User: How can a binder hold a surface that mixes exposed charges with aromatic and aliphatic side chains, many of them on loops? The target is a cupin type-2 domain-containing protein from Negativicutes, and the binder is an 82-residue minibinder.

Target: MIRKFDSENFKWDGVDTLVYKQDGSPFKDVTRQVLYDGAYDIPCQFRYFECLPGGYSTLEYHEHTHMVMIGRGKGQLLLGDEIYDVAQGDFIEIPGNTIHQFRANKGDYIGFFCLVNKDRDKVKLLTDEQMETLRQKPKIKEFLEGL

Starting design: GLSPAERRRRYLEWLERTHARQLDLLARNGAGPDREVVVNFPTEDDDPDEQYDADDDDGGEDVRITVAELAAAMQALRALLQ

The two are predicted to dock like this:
Amino acid sequence: MIRKFDSENFKWDGVDTLVYKQDGSPFKDVTRQVLYDGAYDIPCQFRYFECLPGGYSTLEYHEHTHMVMIGRGKGQLLLGDEIYDVAQGDFIEIPGNTIHQFRANKGDYIGFFCLVNKDRDKVKLLTDEQMETLRQKPKIKEFLEGL
Amino acid sequence: GLSPAERRRRYLEWLERTHARQLDLLARNGAGPDREVVVNFPTEDDDPDEQYDADDDDGGEDVRITVAELAAAMQALRALLQ
């Protein structure tokens, strides 16, 4: 199977672009394309997410691991209790039970490929106590506020 | 509590806001009126306070639709809410 890539729209032939509902969501301005959904003997999903300028993924943690490669653009990643600048070509391992969120800066977008087990646990949002603990670090507080 | 009519009006307002935000996102991403996407909508049974994730089991309904069709649906909702 070959899925031709359209660089103008950053989409793959025959792959739906899912536009997430915005209101009431813990993420902002995100789309997803599922490139592989376990059709063969590899029991994984391989997905492309994109955050538009100022958009962000869910602030979450879970038992399953993400393997991530930045496909285009740049942004920031909260990983555990540290903030990292990330850009096209960077490869990122997000271990189990590690708090994470991707965020595109205003004026930038960030698109990333994500490999996960197809059979996996549900994500967890942070409690108010976990959020308060993270906000004690000034760099993380600025990141969460979108500064 | 809210009457059935008040609950339906709140749902239609929620649905209109969702359509408007999805159209804004698609416009910022350069999508023309013929671009076909899959959009996730809240249903009348969904709870706006319930947690969502980026996976396919976050509730609501997935609908394959063009940008033009989504815009028409939003206009219809706005007329209904007047």
């Amino acid at each position: 199977m070959i899925r031709k890539f359209d660089s103008e729209n950053f989409k793959w032939d025959g792959v739906d672009t899912l536009v997430y509902k915005q209101d009431g969501s813990p993420f902002k301005d995100v789309t997803r394309q599922v490139l592989y959904d376990g059709a063969y003997d590899i029991p994984c999903q391989f997905r492309y997410f994109e955050c538009l300028p100022g958009g962000y993924s869910t602030l979450e943690y879970h038992e399953h691991t993400h393997m991530v490669m930045i496909g285009r653009g740049k942004g920031q990643l909260l990983l555990g209790d540290e903030i990292y600048d990330v850009a096209q070509g960077d490869f990122i391992e997000i271990p189990g039970n590690t708090i994470h969120q991707f965020r595109a800066n205003k004026g930038d977008y960030i698109g990333f490929f994500c490999l996960v087990n197809k059979d996996r646990d549900k994500v967890k949002l942070l409690t108010d106590e976990q959020m308060e603990t993270l906000r004690q670090k000034p760099k993380i507080k600025e990141f969460l506020e979108g500064l | 509590g809210l009457s059935p009519a008040e609950r339906r009006r709140r749902y239609l307002e929620w649905l209109e806001r969702t359509h408007a935000r999805q159209l804004d996102l698609l416009a910022r991403n350069g999508a023309g009126p013929d671009r076909e996407v899959v959009v996730n909508f809240p249903t009348e049974d969904d709870d706006p306070d319930e947690q969502y994730d980026a996976d396919d089991d976050d509730g609501g309904e997935d609908v394959r639709i063009t940008v033009a069709e989504l815009a028409a649906a939003m206009q219809a909702l706005r007329a209904l809410l007047q």

Model: It has to cover nonpolar surface while finding partners for the polar groups it takes away from water. The structures and outcomes here are all computed, so experiments might show something different.

User: The first candidate makes two binder loop edits, D46E and A54I. The start has no reliable placement on the target, so its contacts are unknown. In which direction does the pair push predicted binding?

Model: Upward, and this becomes the working design. E46 forms a salt bridge with target K21. I54 lies against target Y20, F27, V30 and F49, with a backbone hydrogen bond to Y20. Longer reach and fuller nonpolar packing may both help, but this candidate cannot separate them.

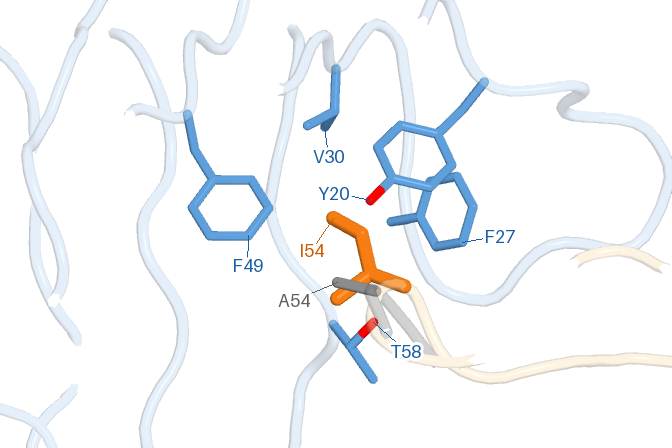
A54I beside target Y20, F27, V30 and F49, with the old side chain gray, the new one orange and target residues blue. In every panel, a dashed line is a polar contact in that particular model; only those that persist from model to model count as bonds in the text.

User: Does E46P, replacing the glutamate paired with target K21, improve predicted binding?

Model: No, it makes it worse, so E46 stays. No dependable complex emerges. Proline removes the charge and restricts the loop backbone, and either could be responsible.

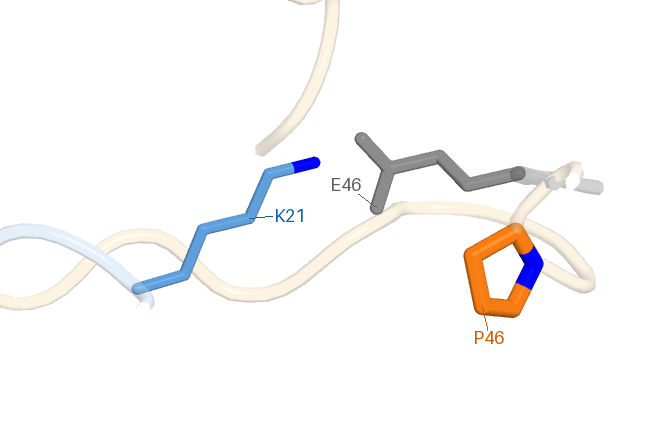
E46P beside target K21.

User: Binder L25, in the first helix, rests on target D29 and L52, while loop residue D56 pairs with target K122. Which way does predicted affinity move with L25F and D56N?

Model: Sharply downward, and neither is kept. The binder's placement becomes uncertain. The ring may be too bulky, or the lost charge may matter; the two effects are entangled.

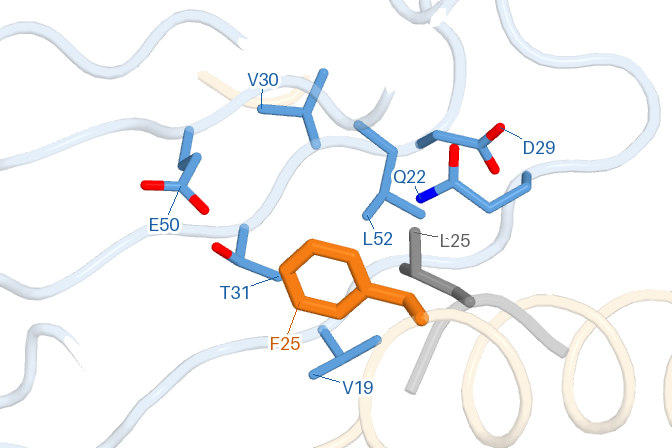
L25F among target residues including V19, D29 and L52.

User: Binder R28, on that helix, forms a salt bridge with target D29. Loop residue D53 touches target V123 and sits near the like charge of E60. Do R28M and D53E weaken or strengthen the grip?

Model: They greatly weaken the modelled grip and are dropped. There is no trustworthy arrangement to inspect. Methionine cannot keep the salt bridge, and glutamate retains the negative charge on a longer arm, so either could hurt.

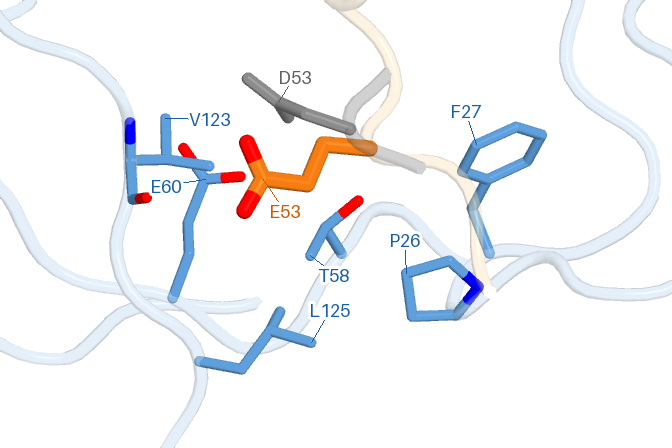
D53E near target T58, E60 and V123.

User: Binder V38, in the first strand, packs against target D16 and L18 and shares backbone hydrogen bonds with T17 and V19. In which direction does V38W push binding?

Model: Far downward in the prediction, so valine stays. The binder no longer docks convincingly. Valine suits a strand, and a large indole probably crowds the close approach that backbone pairing needs.

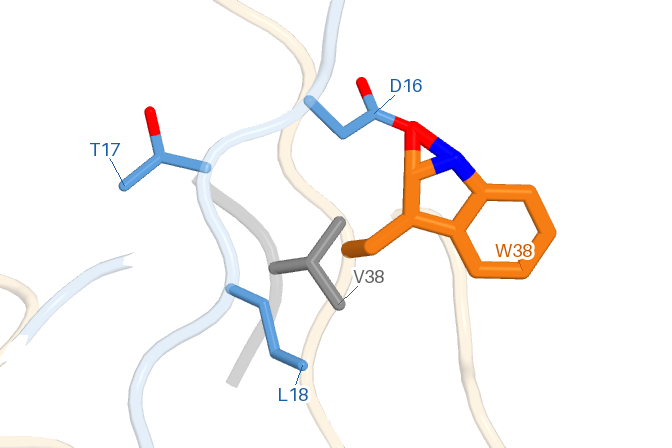
V38W beside target D16, T17 and L18.

User: Binder loop residue D55 forms salt bridges with target R47 and R120. Does D55L improve binding?

Model: No, predicted binding is worse, and D55 remains. The new contacts cannot be read reliably, but leucine offers those arginines no countercharge, which likely explains the loss.

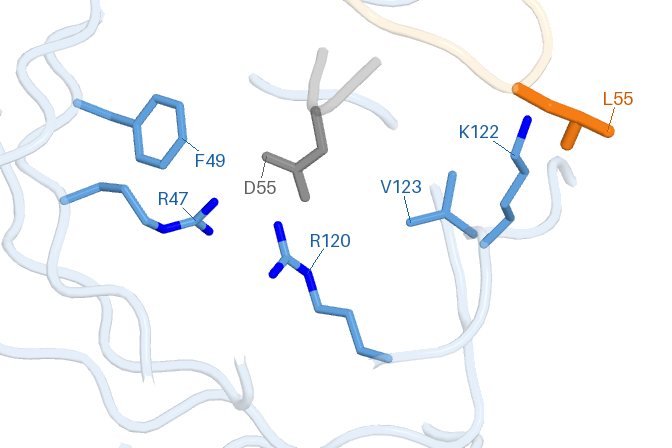
D55L, laid onto the earlier design's pose, near target R47, F49 and R120.

User: Binder loop residue Y52 touches target K21 and F27 and hydrogen-bonds to the K21 backbone. Where does affinity move with Y52I?

Model: Predicted affinity stays about level, and the working design keeps tyrosine. Isoleucine preserves the packing without the hydrogen bond, suggesting that this bond adds little.

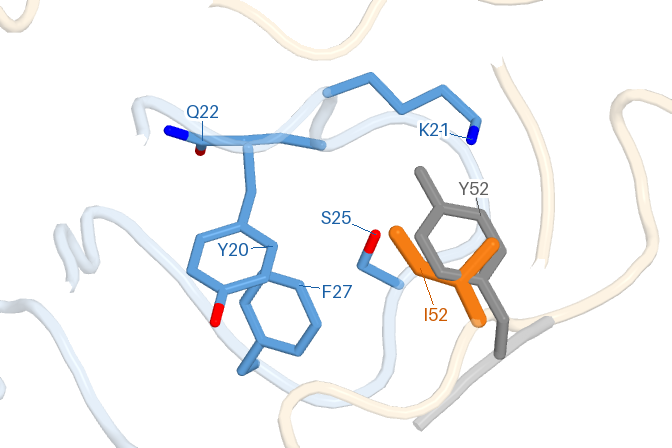
Y52I near target K21 and F27.

User: Back at binder D53, against target V123 and close to E60, does D53S weaken or strengthen the grip?

Model: It strengthens the predicted grip and joins the working design. Serine hydrogen-bonds to target E60 and nestles against T58 and V123, plausibly turning repulsion into attraction. Binder I54 gains a backbone hydrogen bond to target T58, and binder D55 now touches target V123. The gain comes despite losing the bond from binder Y52 to the target K21 backbone and the salt bridge from binder D56 to target K122.

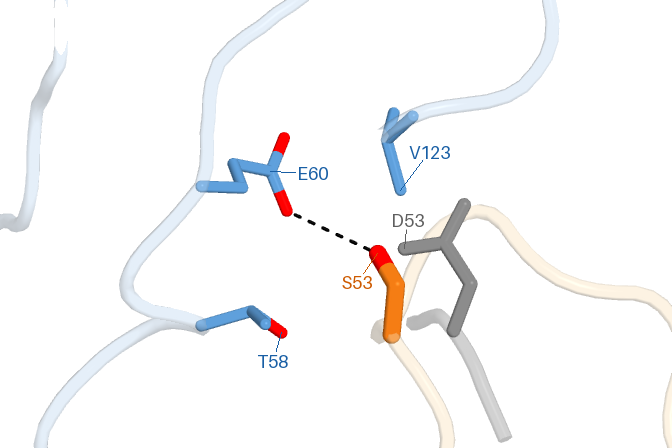
D53S with target T58, E60 and V123.

User: Binder Q22, in the first helix, touches target V19 and hydrogen-bonds to the V19 and Y20 backbone. Binder I54 contacts target Y20, F27, V30, F49 and S57, with backbone bonds to Y20 and T58. In which direction do Q22L and I54P push binding?

Model: Downward, as modelled, so both are set aside. Leucine still touches target V19 but loses the hydrogen bonds. Proline keeps packing with target Y20, F27 and V30, leaves F49 and S57, and makes its backbone bond to R32 instead. Binder D55 and D58 also lose salt bridges to target R120 and K21, respectively. Either edit could account for the decline.

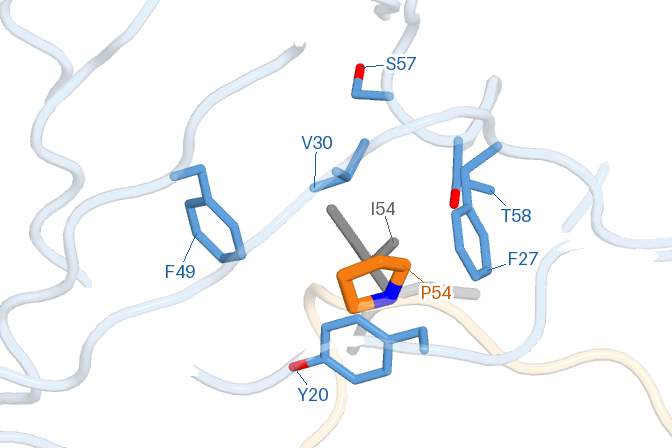
I54P among target Y20, F27, V30 and F49.

User: Binder S53 bonds to target E60, and its neighbour I54 occupies that aromatic patch. Does combining S53Q and I54R improve binding?

Model: No, computed binding is much worse, and neither carries forward. Q53 only grazes target F27, while R54 lies near the like charge of target K122. Binder D55 loses target R120 and V123. A larger residue at 53, a charge at 54, or both probably unseat the loop.

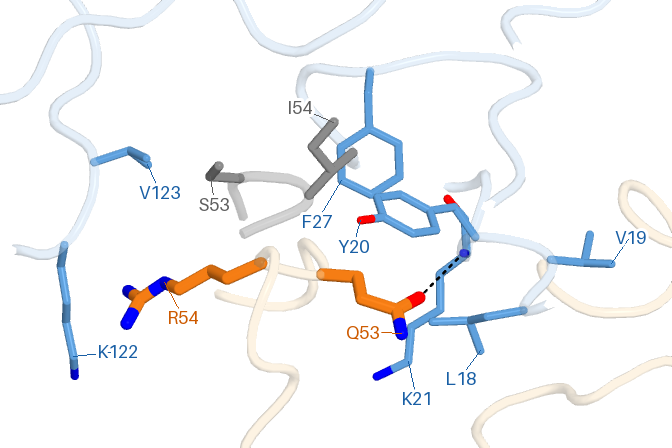
I54R and S53Q with target residues including Y20, F27 and K122.

User: Binder L26, in the first helix, makes only glancing contact with target V19. Which way does affinity move with L26E?

Model: Steeply downward in the prediction, so leucine stays. No clear binding arrangement remains. That faint contact does not explain the loss; perhaps leucine supports the binder's own fold.

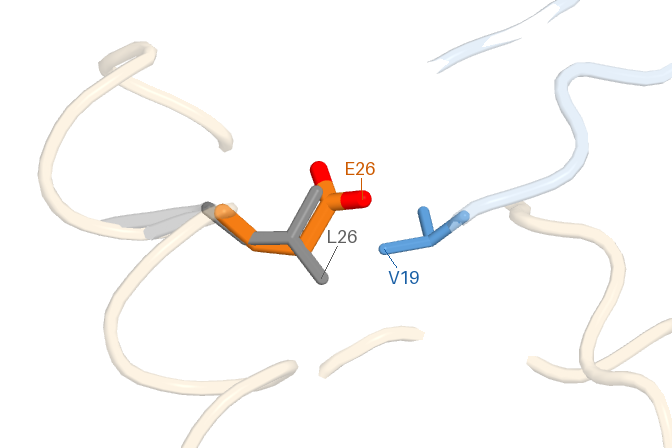
L26E beside target V19.

User: In the working design, Y52 now just rests against target K21. Does Y52H weaken or strengthen the grip?

Model: Neither; the expected grip is essentially unchanged, and tyrosine is retained. Histidine merely brushes target P26, F27 and T58. Together with Y52I, this suggests a tolerant position.

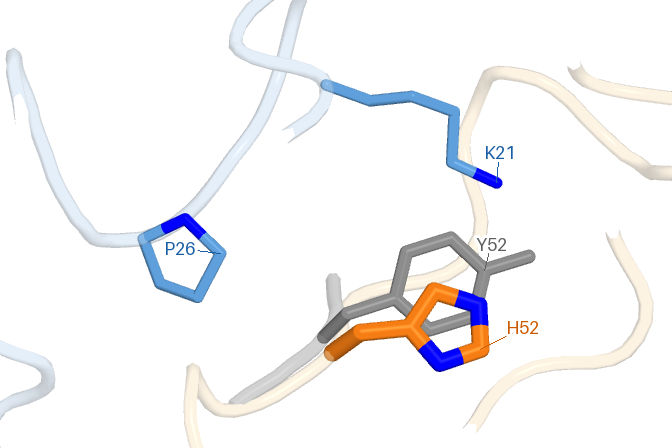
Y52H near target K21 and P26.

User: Binder S53 sits against target T58 and V123 while bonding to E60. In which direction does S53R push binding?

Model: Predicted binding falls a long way, and serine stays. Although arginine could in principle pair with target E60, it only skims P26. Binder I54 loses target Y20 and F27 and touches V123 instead. Small size appears to matter more here than opposite charge.

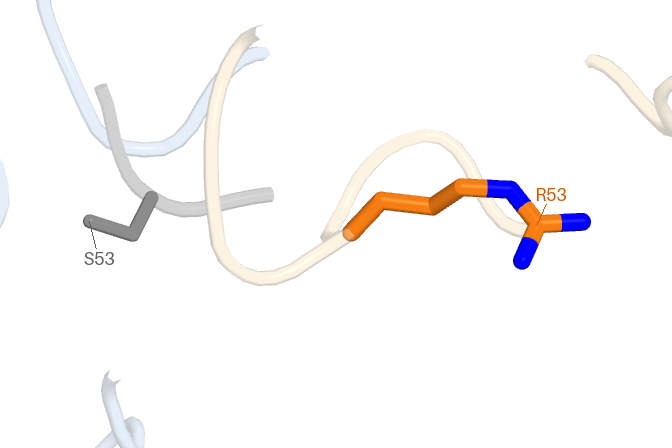
S53R, with the old binder laid onto the new pose and no target residue close enough to draw.

User: Does Q22K improve binding, given that this binder glutamine bonds to the backbone of target V19 and Y20?

Model: No, it is predicted to bind worse and is discarded. Lysine touches target V19 without those bonds. Binder T18 also loses contact with target K21, though binder Y52 gains target F27. As Q22L also suggests, the amide's ability to both donate and accept hydrogen bonds probably matters.

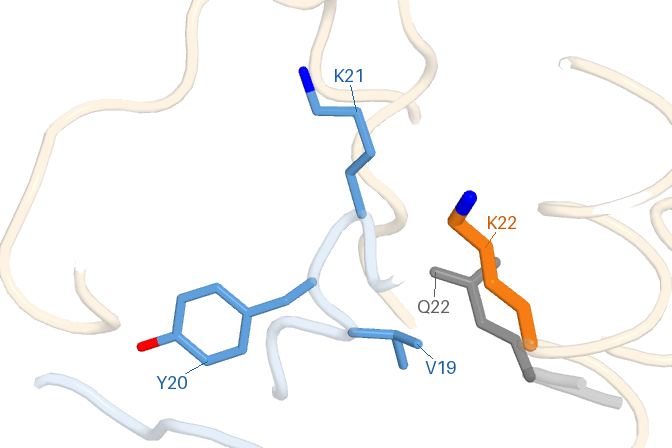
Q22K beside target V19, Y20 and K21.

User: Which way does affinity move with I54A, trimming the side chain that meets target Y20, F27, V30, F49 and S57?

Model: Downward, by prediction, so isoleucine remains. Alanine keeps target Y20 and F27 but loses V30, F49, S57 and the backbone bond to T58. Binder D58 also loses its salt bridge to target K21. This single edit shows that isoleucine contributes in its own right, likely by filling the patch.

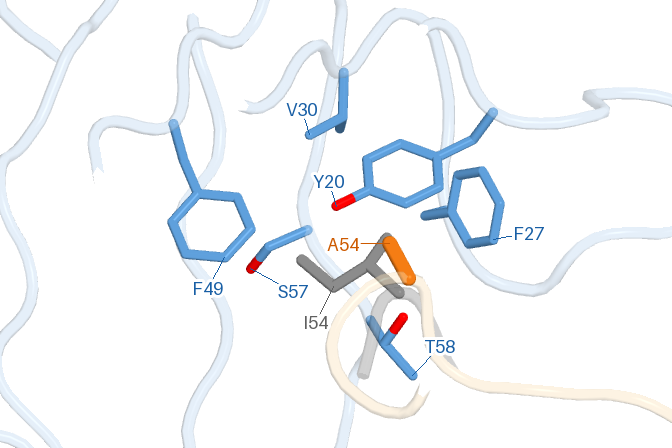
I54A among target Y20, F27, V30 and F49.

User: Binder R21, in the first helix, leans on the target's Q22. Does R21S weaken or strengthen the grip?

Model: It greatly strengthens the modelled grip and enters the working design. Serine hydrogen-bonds to target Q22. Further hydrogen bonds appear from binder N29 to target Y109, between the backbones of binder N40 and target V19, and from the binder G59 backbone to target K21. Removing a long, charged side chain may let the whole face settle more snugly.

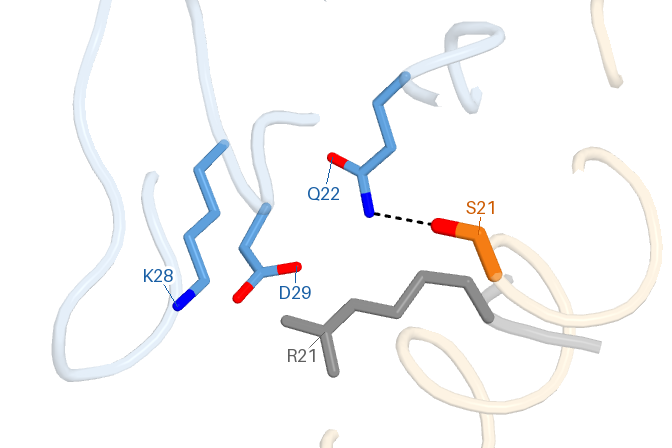
R21S near target Q22, K28 and D29.

User: Binder strand residue N40 pairs with the target V19 backbone, touches Y20 and bonds to K21. Binder loop residue G59 also bonds to that lysine. In which direction do N40Q and G59E push binding?

Model: Nowhere much in the prediction, and neither is adopted. Q40 keeps the backbone pairing, contacts target L18, Y20 and K21, and bonds to the K21 backbone. E59 finds no lasting partner. Binder Y52 regains its bond to target K21, while binder Q22 loses its bond to target V19, so gains and losses may cancel.

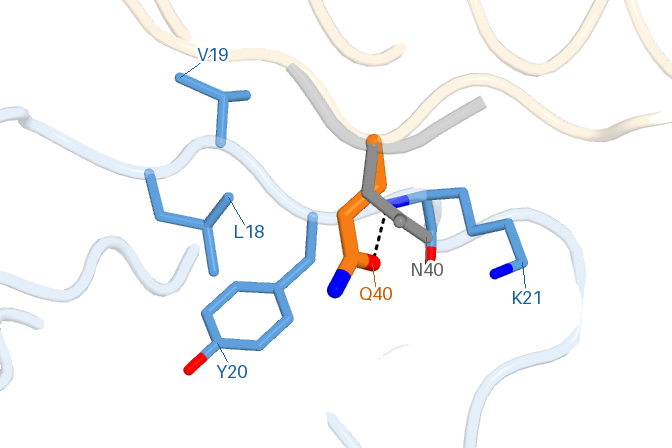
N40Q beside target L18, V19, Y20 and K21.

User: Binder loop residue D57 has no consistent contact with the target. Does D57E improve binding?

Model: No, it is predicted to be roughly neutral, so D57 stays. Glutamate likewise finds no regular partner and probably faces water. The salt bridge from binder D58 to target K21 disappears at no evident cost.

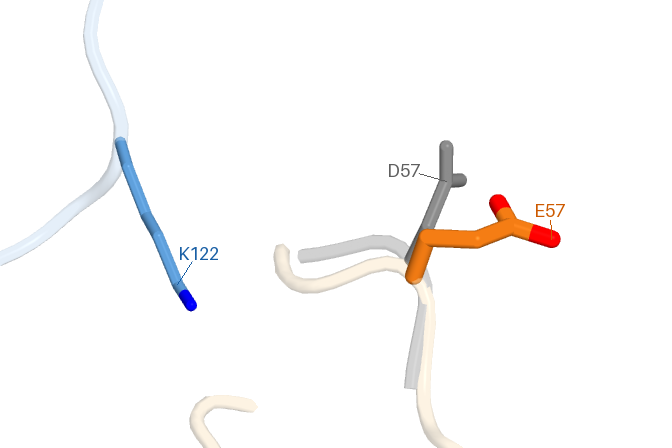
D57E near target K122.

User: Which design comes out best overall?

Model: The one carrying R21S, D46E, D53S and A54I, which is predicted to bind far better than the start, with a confidently modelled interface.

Final design: GLSPAERRRRYLEWLERTHASQLDLLARNGAGPDREVVVNFPTEDEDPDEQYSIDDDDGGEDVRITVAELAAAMQALRALLQ

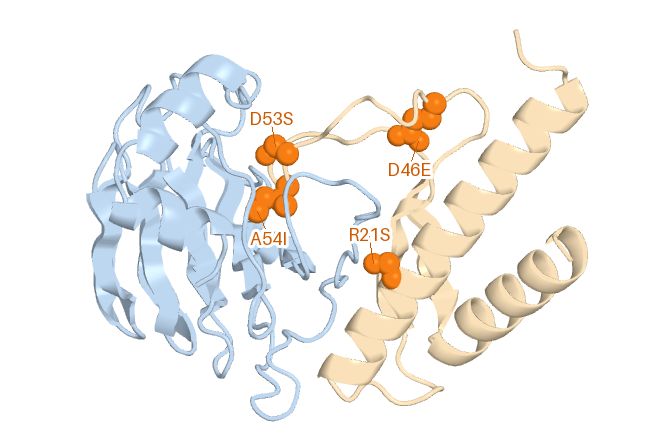
The whole final complex, with the target pale blue, the binder pale orange and side chains that differ from the start as orange spheres.

User: What does this target want from a binder?

Model: The predictions favor a loop with a small, neutral hydrogen-bonding residue at 53 for target E60, a branched hydrophobe at 54 for target Y20, F27, V30 and F49, and a carboxylate at 55 for target R47 and R120. Glutamate at binder position 46 complements target K21.

On the binder's first helix, they favor a small polar residue at 21, glutamine at 22 for the target backbone, and leucine at 26. Binder L25 and R28 meet target D29 and L52, though the edits at those positions come only in pairs. On the strand, compact V38 and its neighbour N40 pair with the target backbone around T17 and V19.

Binder positions 52 and 57 tolerate the edits tried, as do 40 and 59 together. The predictions argue against bulk at 38 or 53, proline at 46, charge at 22 or 26, shrinking 54, and replacing the acid at 55 with a hydrophobe.